# Designing a nanobody against a DUF1330 protein

The target is a DUF1330 domain-containing protein from Pseudomonadota.

Target sequence: MSIEPTDEQLAALVERDGGGPINMLNLLKFKDLATYPDGSDADLSGRDAYLRYGVKVAELIAALGGAFVFSSEANTLVVGQSDLDWDMVVIVNYPSVQAFLEMTESQAYQDLYVHREAGLESQILLQC

Starting nanobody: QVQLVESGGGSVQAGGSLRLSCAASGSISSIMSMGWFRQAPGKEREGVAALNTFFGTTYYADSVKGRFTVSLDNAKNTVYLQMNSLKPEDTALYYCAAAKILYNGALNPKLYDYWGQGTQVTVSA

The site has a helical side (target R47, Y50, L51, G54, V55 and A58) and a sheet side (target F68 through E73, M88 and V90). All structures and binding effects here are computed, and none is measured.

Numbering runs sequentially along each chain, without an antibody numbering scheme. Every change is in the binder, and each variant is built on and compared with the reference, the best design so far.

## The three loops at the site

Does the F54I, F55A variant gain or lose affinity?

Prediction: It loses a great deal, and no reliable pose emerges. In the reference, these CDR2 rings pack against the target: F54 on R47, L51 and M88, and F55 on G54, F68, M88 and V90. Shrinking both probably leaves too much hydrophobic surface uncovered.

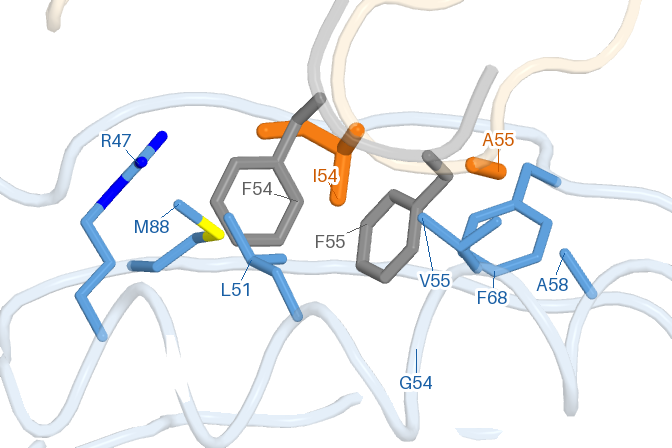
F54I and F55A near target R47, L51, F68 and M88, with old side chains gray, new ones orange and target residues blue. These views use one predicted model apiece and draw its polar contacts as dashes; some don't hold up in repeat predictions, and the text doesn't count them.

Does binding survive L102W and N104G intact?

Prediction: No, it weakens, and the pose shifts. In CDR3, L102 packs on target F68 and makes a backbone hydrogen bond with S71, while N104 makes one with V69. W102 instead bonds to the backbone of F68 and packs on A58, A62 and F68, and G104 only grazes A62. The new arrangement seems a poorer fit to the strand.

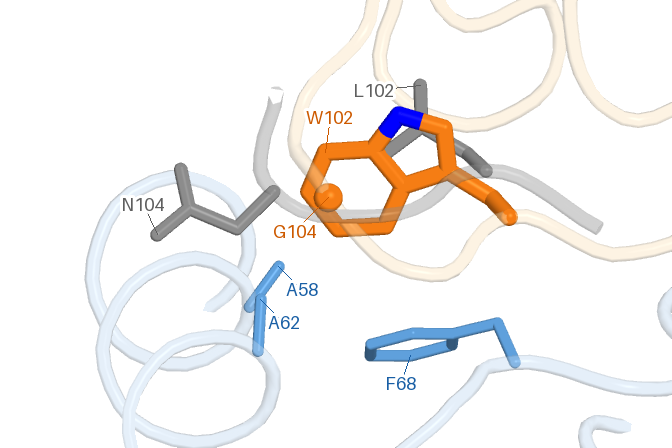
L102W and N104G near target A58, A62 and F68, with the old binder laid onto the new pose.

After M32Q and L102I, how well does the nanobody bind?

Prediction: Probably far less well, with no dependable pose. M32 in CDR1 normally lies against target S71, S72, E73 and M88. Glutamine may fit there poorly, or isoleucine, branched close to the backbone, may disturb the bond from position 102 to S71.

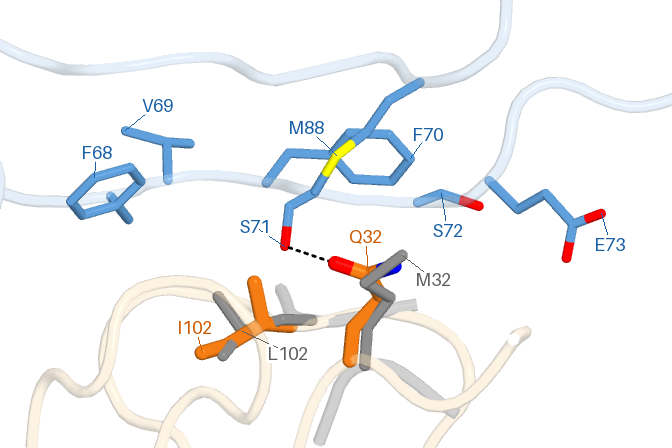
M32Q and L102I beside target F68 through E73 and M88.

Would S30A with F55A bind better or worse than the reference?

Prediction: Much worse, and its placement is uncertain. S30 in CDR1 only brushes target E73, whereas F55 sits between helix and sheet. Losing that ring is the likelier cause, though alanine is not tested there alone.

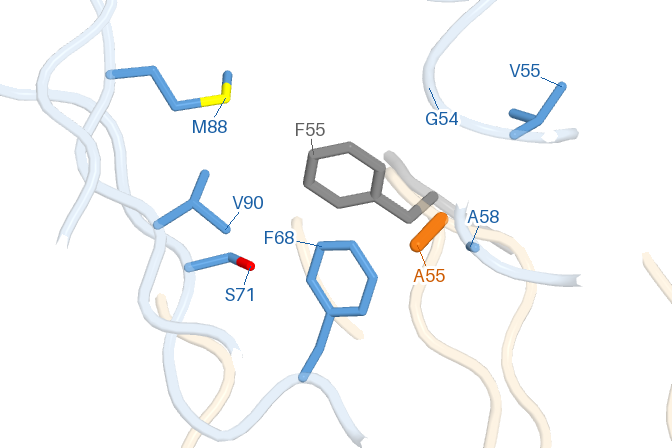
F55A among target G54, F68, M88 and V90.

Is affinity gained or lost with N52F and F54L?

Prediction: Much is lost, and the model settles on no pose. N52 in CDR2 hydrogen-bonds to target S71, which a phenylalanine side chain cannot do. Leucine also offers less surface than F54 to target R47, L51 and M88, so either change could be responsible.

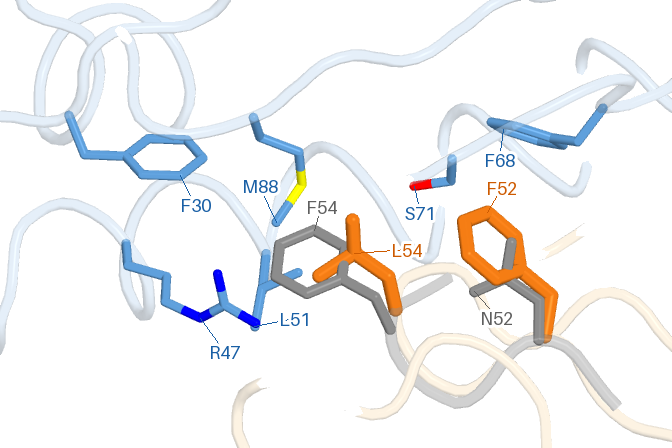
N52F and F54L near target R47, L51, S71 and M88.

Does binding hold up under F54L and N104H?

Prediction: No, it weakens, and the pose is in doubt. The variant replaces the ring against target L51 and the residue that packs on V69. Histidine could in principle keep the backbone bond to V69, so the old contacts do not identify the cause.

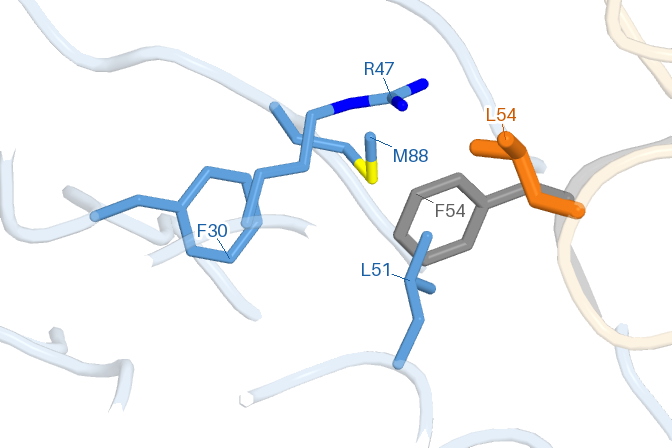
F54L near target F30, R47, L51 and M88.

## Around the target's F68 and F70

How well does the nanobody bind after T57W and Y103L?

Prediction: Probably far less well, with no convincing pose. T57 in CDR2 rests on target F68, and Y103 in CDR3 on F70. Tryptophan may be too bulky for the first spot, or leucine may cover the second poorly.

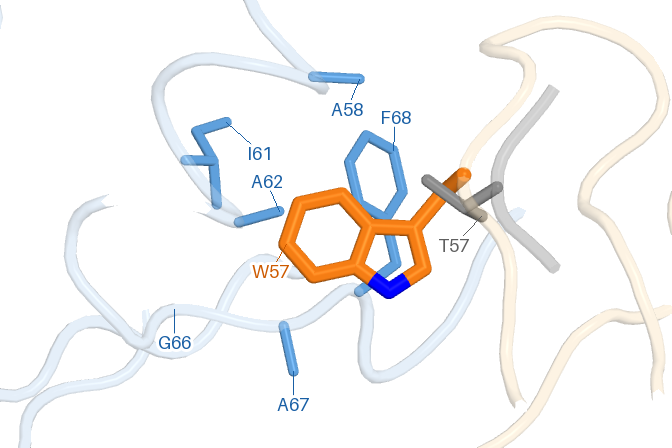
T57W near target A58, I61, A62 and F68.

Would F54V with I101W bind better or worse?

Prediction: Worse than the reference. V54 keeps target L51 and M88 but no longer reaches R47. In CDR3, I101 packs on target F70 and S72, whereas W101 keeps only F70. Binder N104 also stops packing on V69, so thinner packing in both loops may explain the decline.

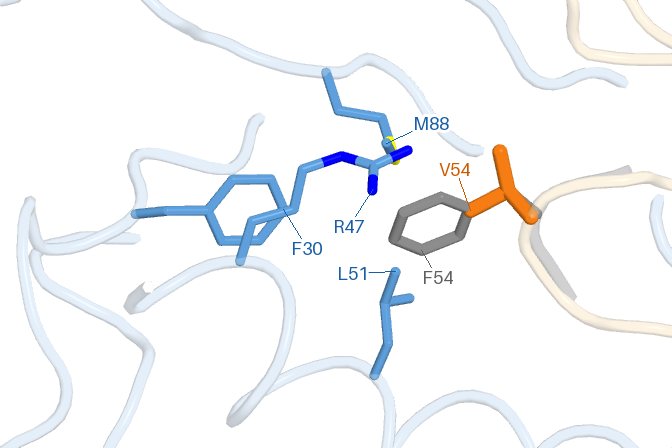
F54V near target F30, R47, L51 and M88.

Do F55L and L102F raise or lower affinity?

Prediction: Neither, so the reference stays. L55 keeps target G54 and F68 but loses M88 and V90. F102 keeps the backbone bond to S71 and extends its packing from F68 to V69 and F70. A loss in one loop may offset a gain in the other.

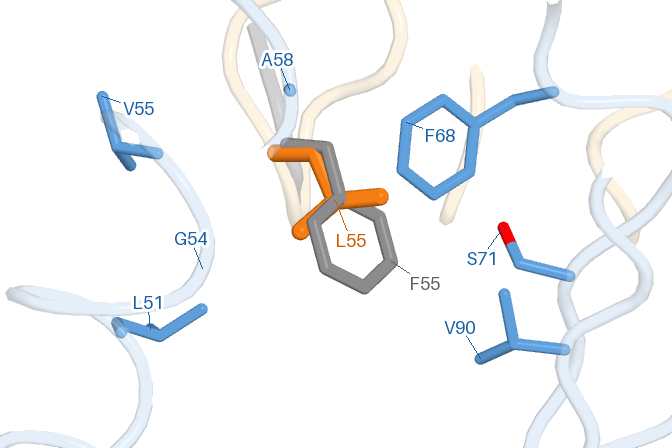
F55L near target G54, V55, F68 and V90.

Does binding come through F55L and T58A intact?

Prediction: No, it weakens sharply, and no pose is trustworthy. T58 in CDR2 has no steady target contact, although it might support the loop. Alternatively, replacing the ring that reaches target M88 and V90 may be costly without F102 to compensate.

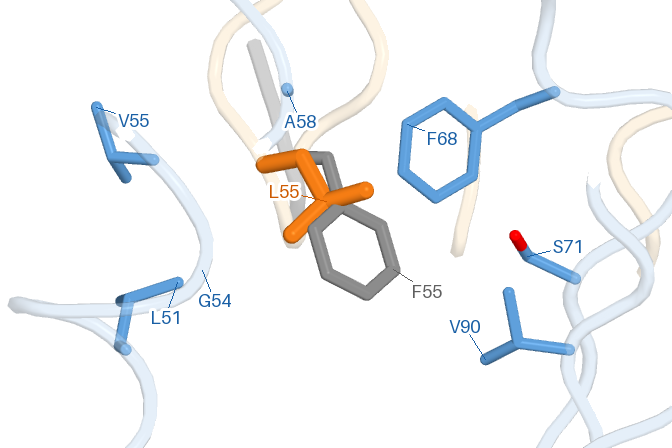
F55L near target L51, A58, F68 and V90.

## The strand around the target's S71

With M32H and L102F, how well does the nanobody bind?

Prediction: Probably far better, and this becomes the reference. Like methionine, H32 packs on target S71, S72 and M88, but it adds hydrogen bonds to S71 and E73, including the backbone of E73. F102 again spans F68, V69 and F70, while binder F55 loses touch with M88. A polar ring at the strand's polar end and a hydrophobic ring at its nonpolar end plausibly both help, though neither is tested alone.

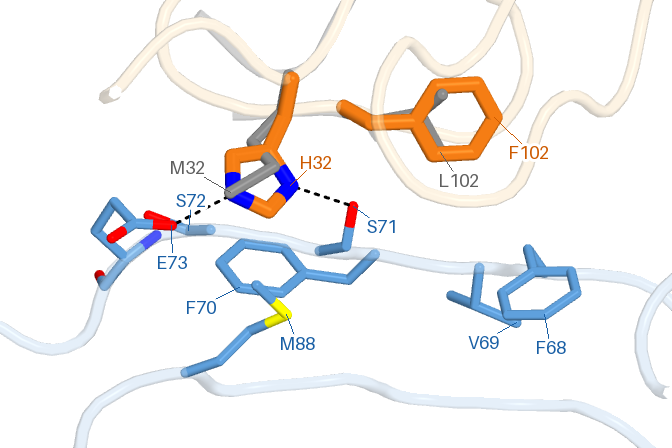
M32H and L102F along target F68 through E73, with M88.

Would N52Q with F102M bind better or worse than this reference?

Prediction: Worse. Q52 still hydrogen-bonds to target S71, and M102 retains the backbone bond and the packing on F68 and F70, but loses V69. That lost contact may matter, as may the extra flexibility of both side chains.

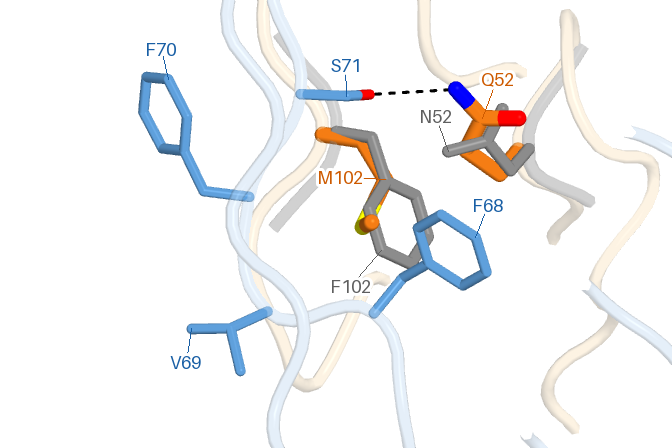
N52Q and F102M beside target F68, V69, F70 and S71.

## Where helix meets sheet

Does the F54P, G105N variant gain or lose affinity?

Prediction: It gains, and becomes the reference. F54 packs on target R47, Y50, L51 and M88 at this stage, while P54 touches only L51. However, binder F55 now reaches L51 and M88, and H32 bonds to the backbone of S72. Position 105 in CDR3 has no steady contact before or after. Proline may shape CDR2 to seat F55 better, something the earlier isoleucine, leucine and valine may not offer, but replacing glycine could also steady CDR3.

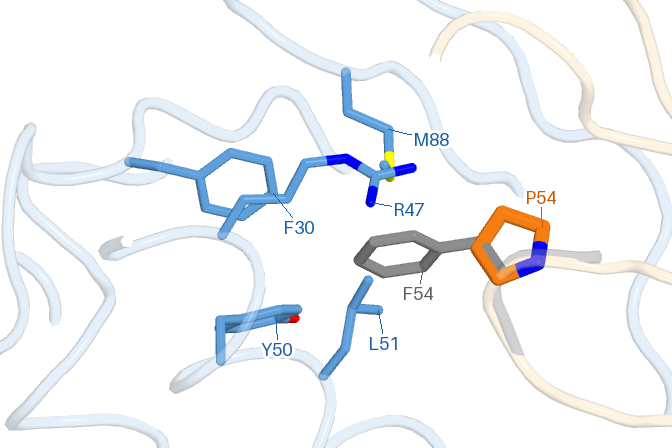
F54P near target R47, Y50, L51 and M88.

Is binding preserved with F55M and I101T?

Prediction: No, it weakens. M55 keeps target L51, G54 and F68 but loses M88 and V90. T101 still packs on F70 and S72 and adds a hydrogen bond to S72. That bond apparently cannot make up for shallower packing at 55 or a less hydrophobic side chain at 101.

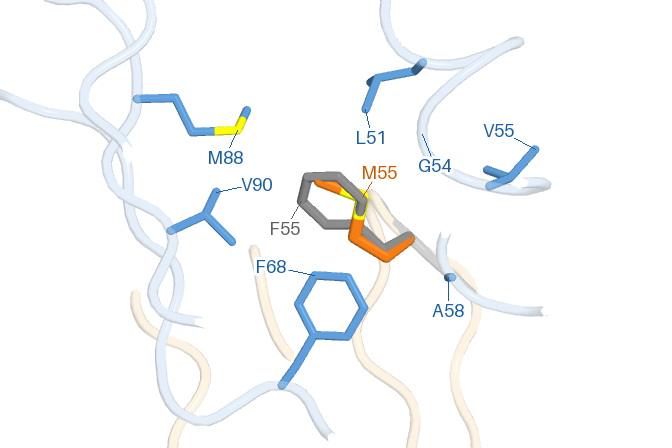
F55M among target L51, G54, F68, M88 and V90.

After H32L and F55Y, how well does the nanobody bind?

Prediction: Probably far less well. L32 keeps the packing but loses the hydrogen bonds to target S71 and S72. Y55 touches A58 and gives up M88 and V90, perhaps because its hydroxyl is unwelcome in that nonpolar recess. Binder N52 and T57 also lose their contacts with S71 and F68, suggesting that CDR2 sits less snugly.

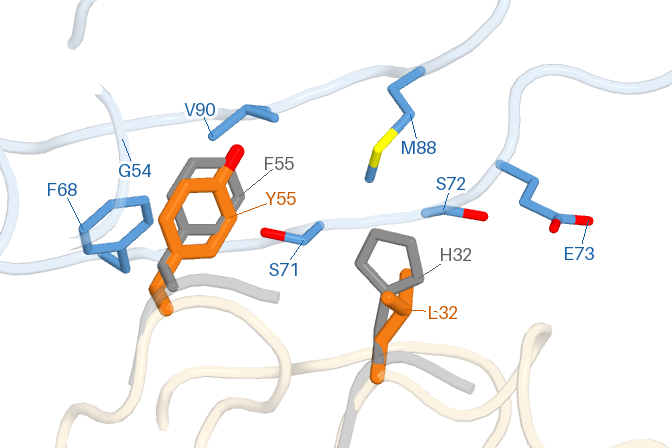
H32L and F55Y near target F68, S71, S72, M88 and V90.

## CDR3 beside the target's F70

Would I101V with A106V bind better or worse than the reference?

Prediction: Better, and both changes are carried forward. V101 packs on target F70 and S72 just as isoleucine does, and position 106 in CDR3 has no steady contact in either form. The contacts do not explain the gain.

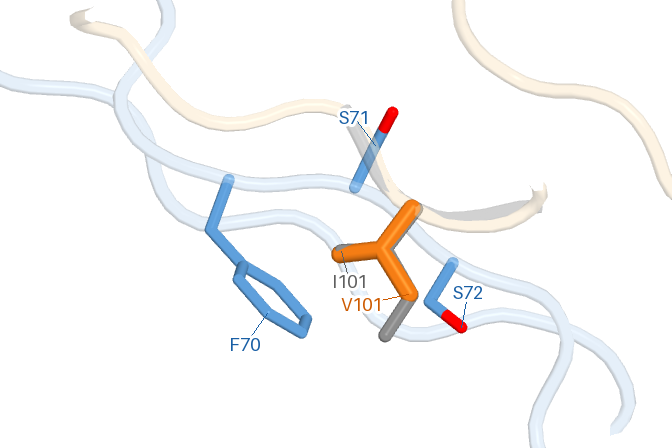
I101V beside target F70, S71 and S72.

Do V101L and Y103D bring a gain or a loss in affinity?

Prediction: Neither, and the reference stays. L101 keeps target F70 but loses S72, while D103 only grazes V69 and F70 in place of tyrosine's packing on F70. Binder N104 loses its packing and backbone bond with V69. A new hydrogen bond from the backbone of binder S29 to target R47 may partly compensate.

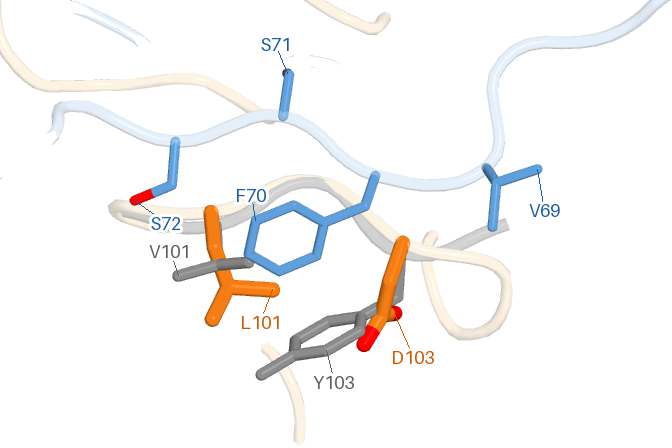
V101L and Y103D along target V69, F70, S71 and S72.

## What this target wants from a binder

The best design carries M32H, F54P, I101V, L102F, G105N and A106V. It is predicted to bind far better than the starting nanobody, with a confidently modelled interface.

Final sequence: QVQLVESGGGSVQAGGSLRLSCAASGSISSIHSMGWFRQAPGKEREGVAALNTPFGTTYYADSVKGRFTVSLDNAKNTVYLQMNSLKPEDTALYYCAAAKVFYNNVLNPKLYDYWGQGTQVTVSA

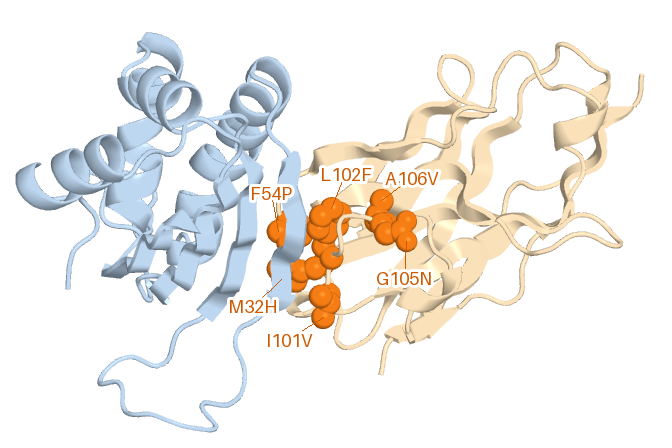
The final complex, with the target pale blue, the binder pale orange and side chains that differ from the start as orange spheres.

Because every variant changes two residues, preferences at single positions are inferences. The predictions favor phenylalanine at binder position 55, reaching from target L51 and G54 to F68, M88 and V90. Beside it, they favor proline at 54 and retain the small T57 against target F68.

At the polar end of the strand, they favor histidine at binder position 32, hydrogen-bonding with target S71 through E73, and asparagine at 52, bonding to S71. In CDR3, they favor a compact valine at 101 and phenylalanine at 102, spread across target F68 through S71. The best design also keeps backbone bonds from binder 102 and 104 to target S71 and V69, although the bond at 104 and the ring at 103 can be lost without a net predicted cost. It carries N105 and V106 too, without steady target contact.

The predictions argue against smaller side chains or tyrosine at 55, against side chains unable to hydrogen-bond in place of H32 or N52, and against tryptophan at 57, 101 or 102.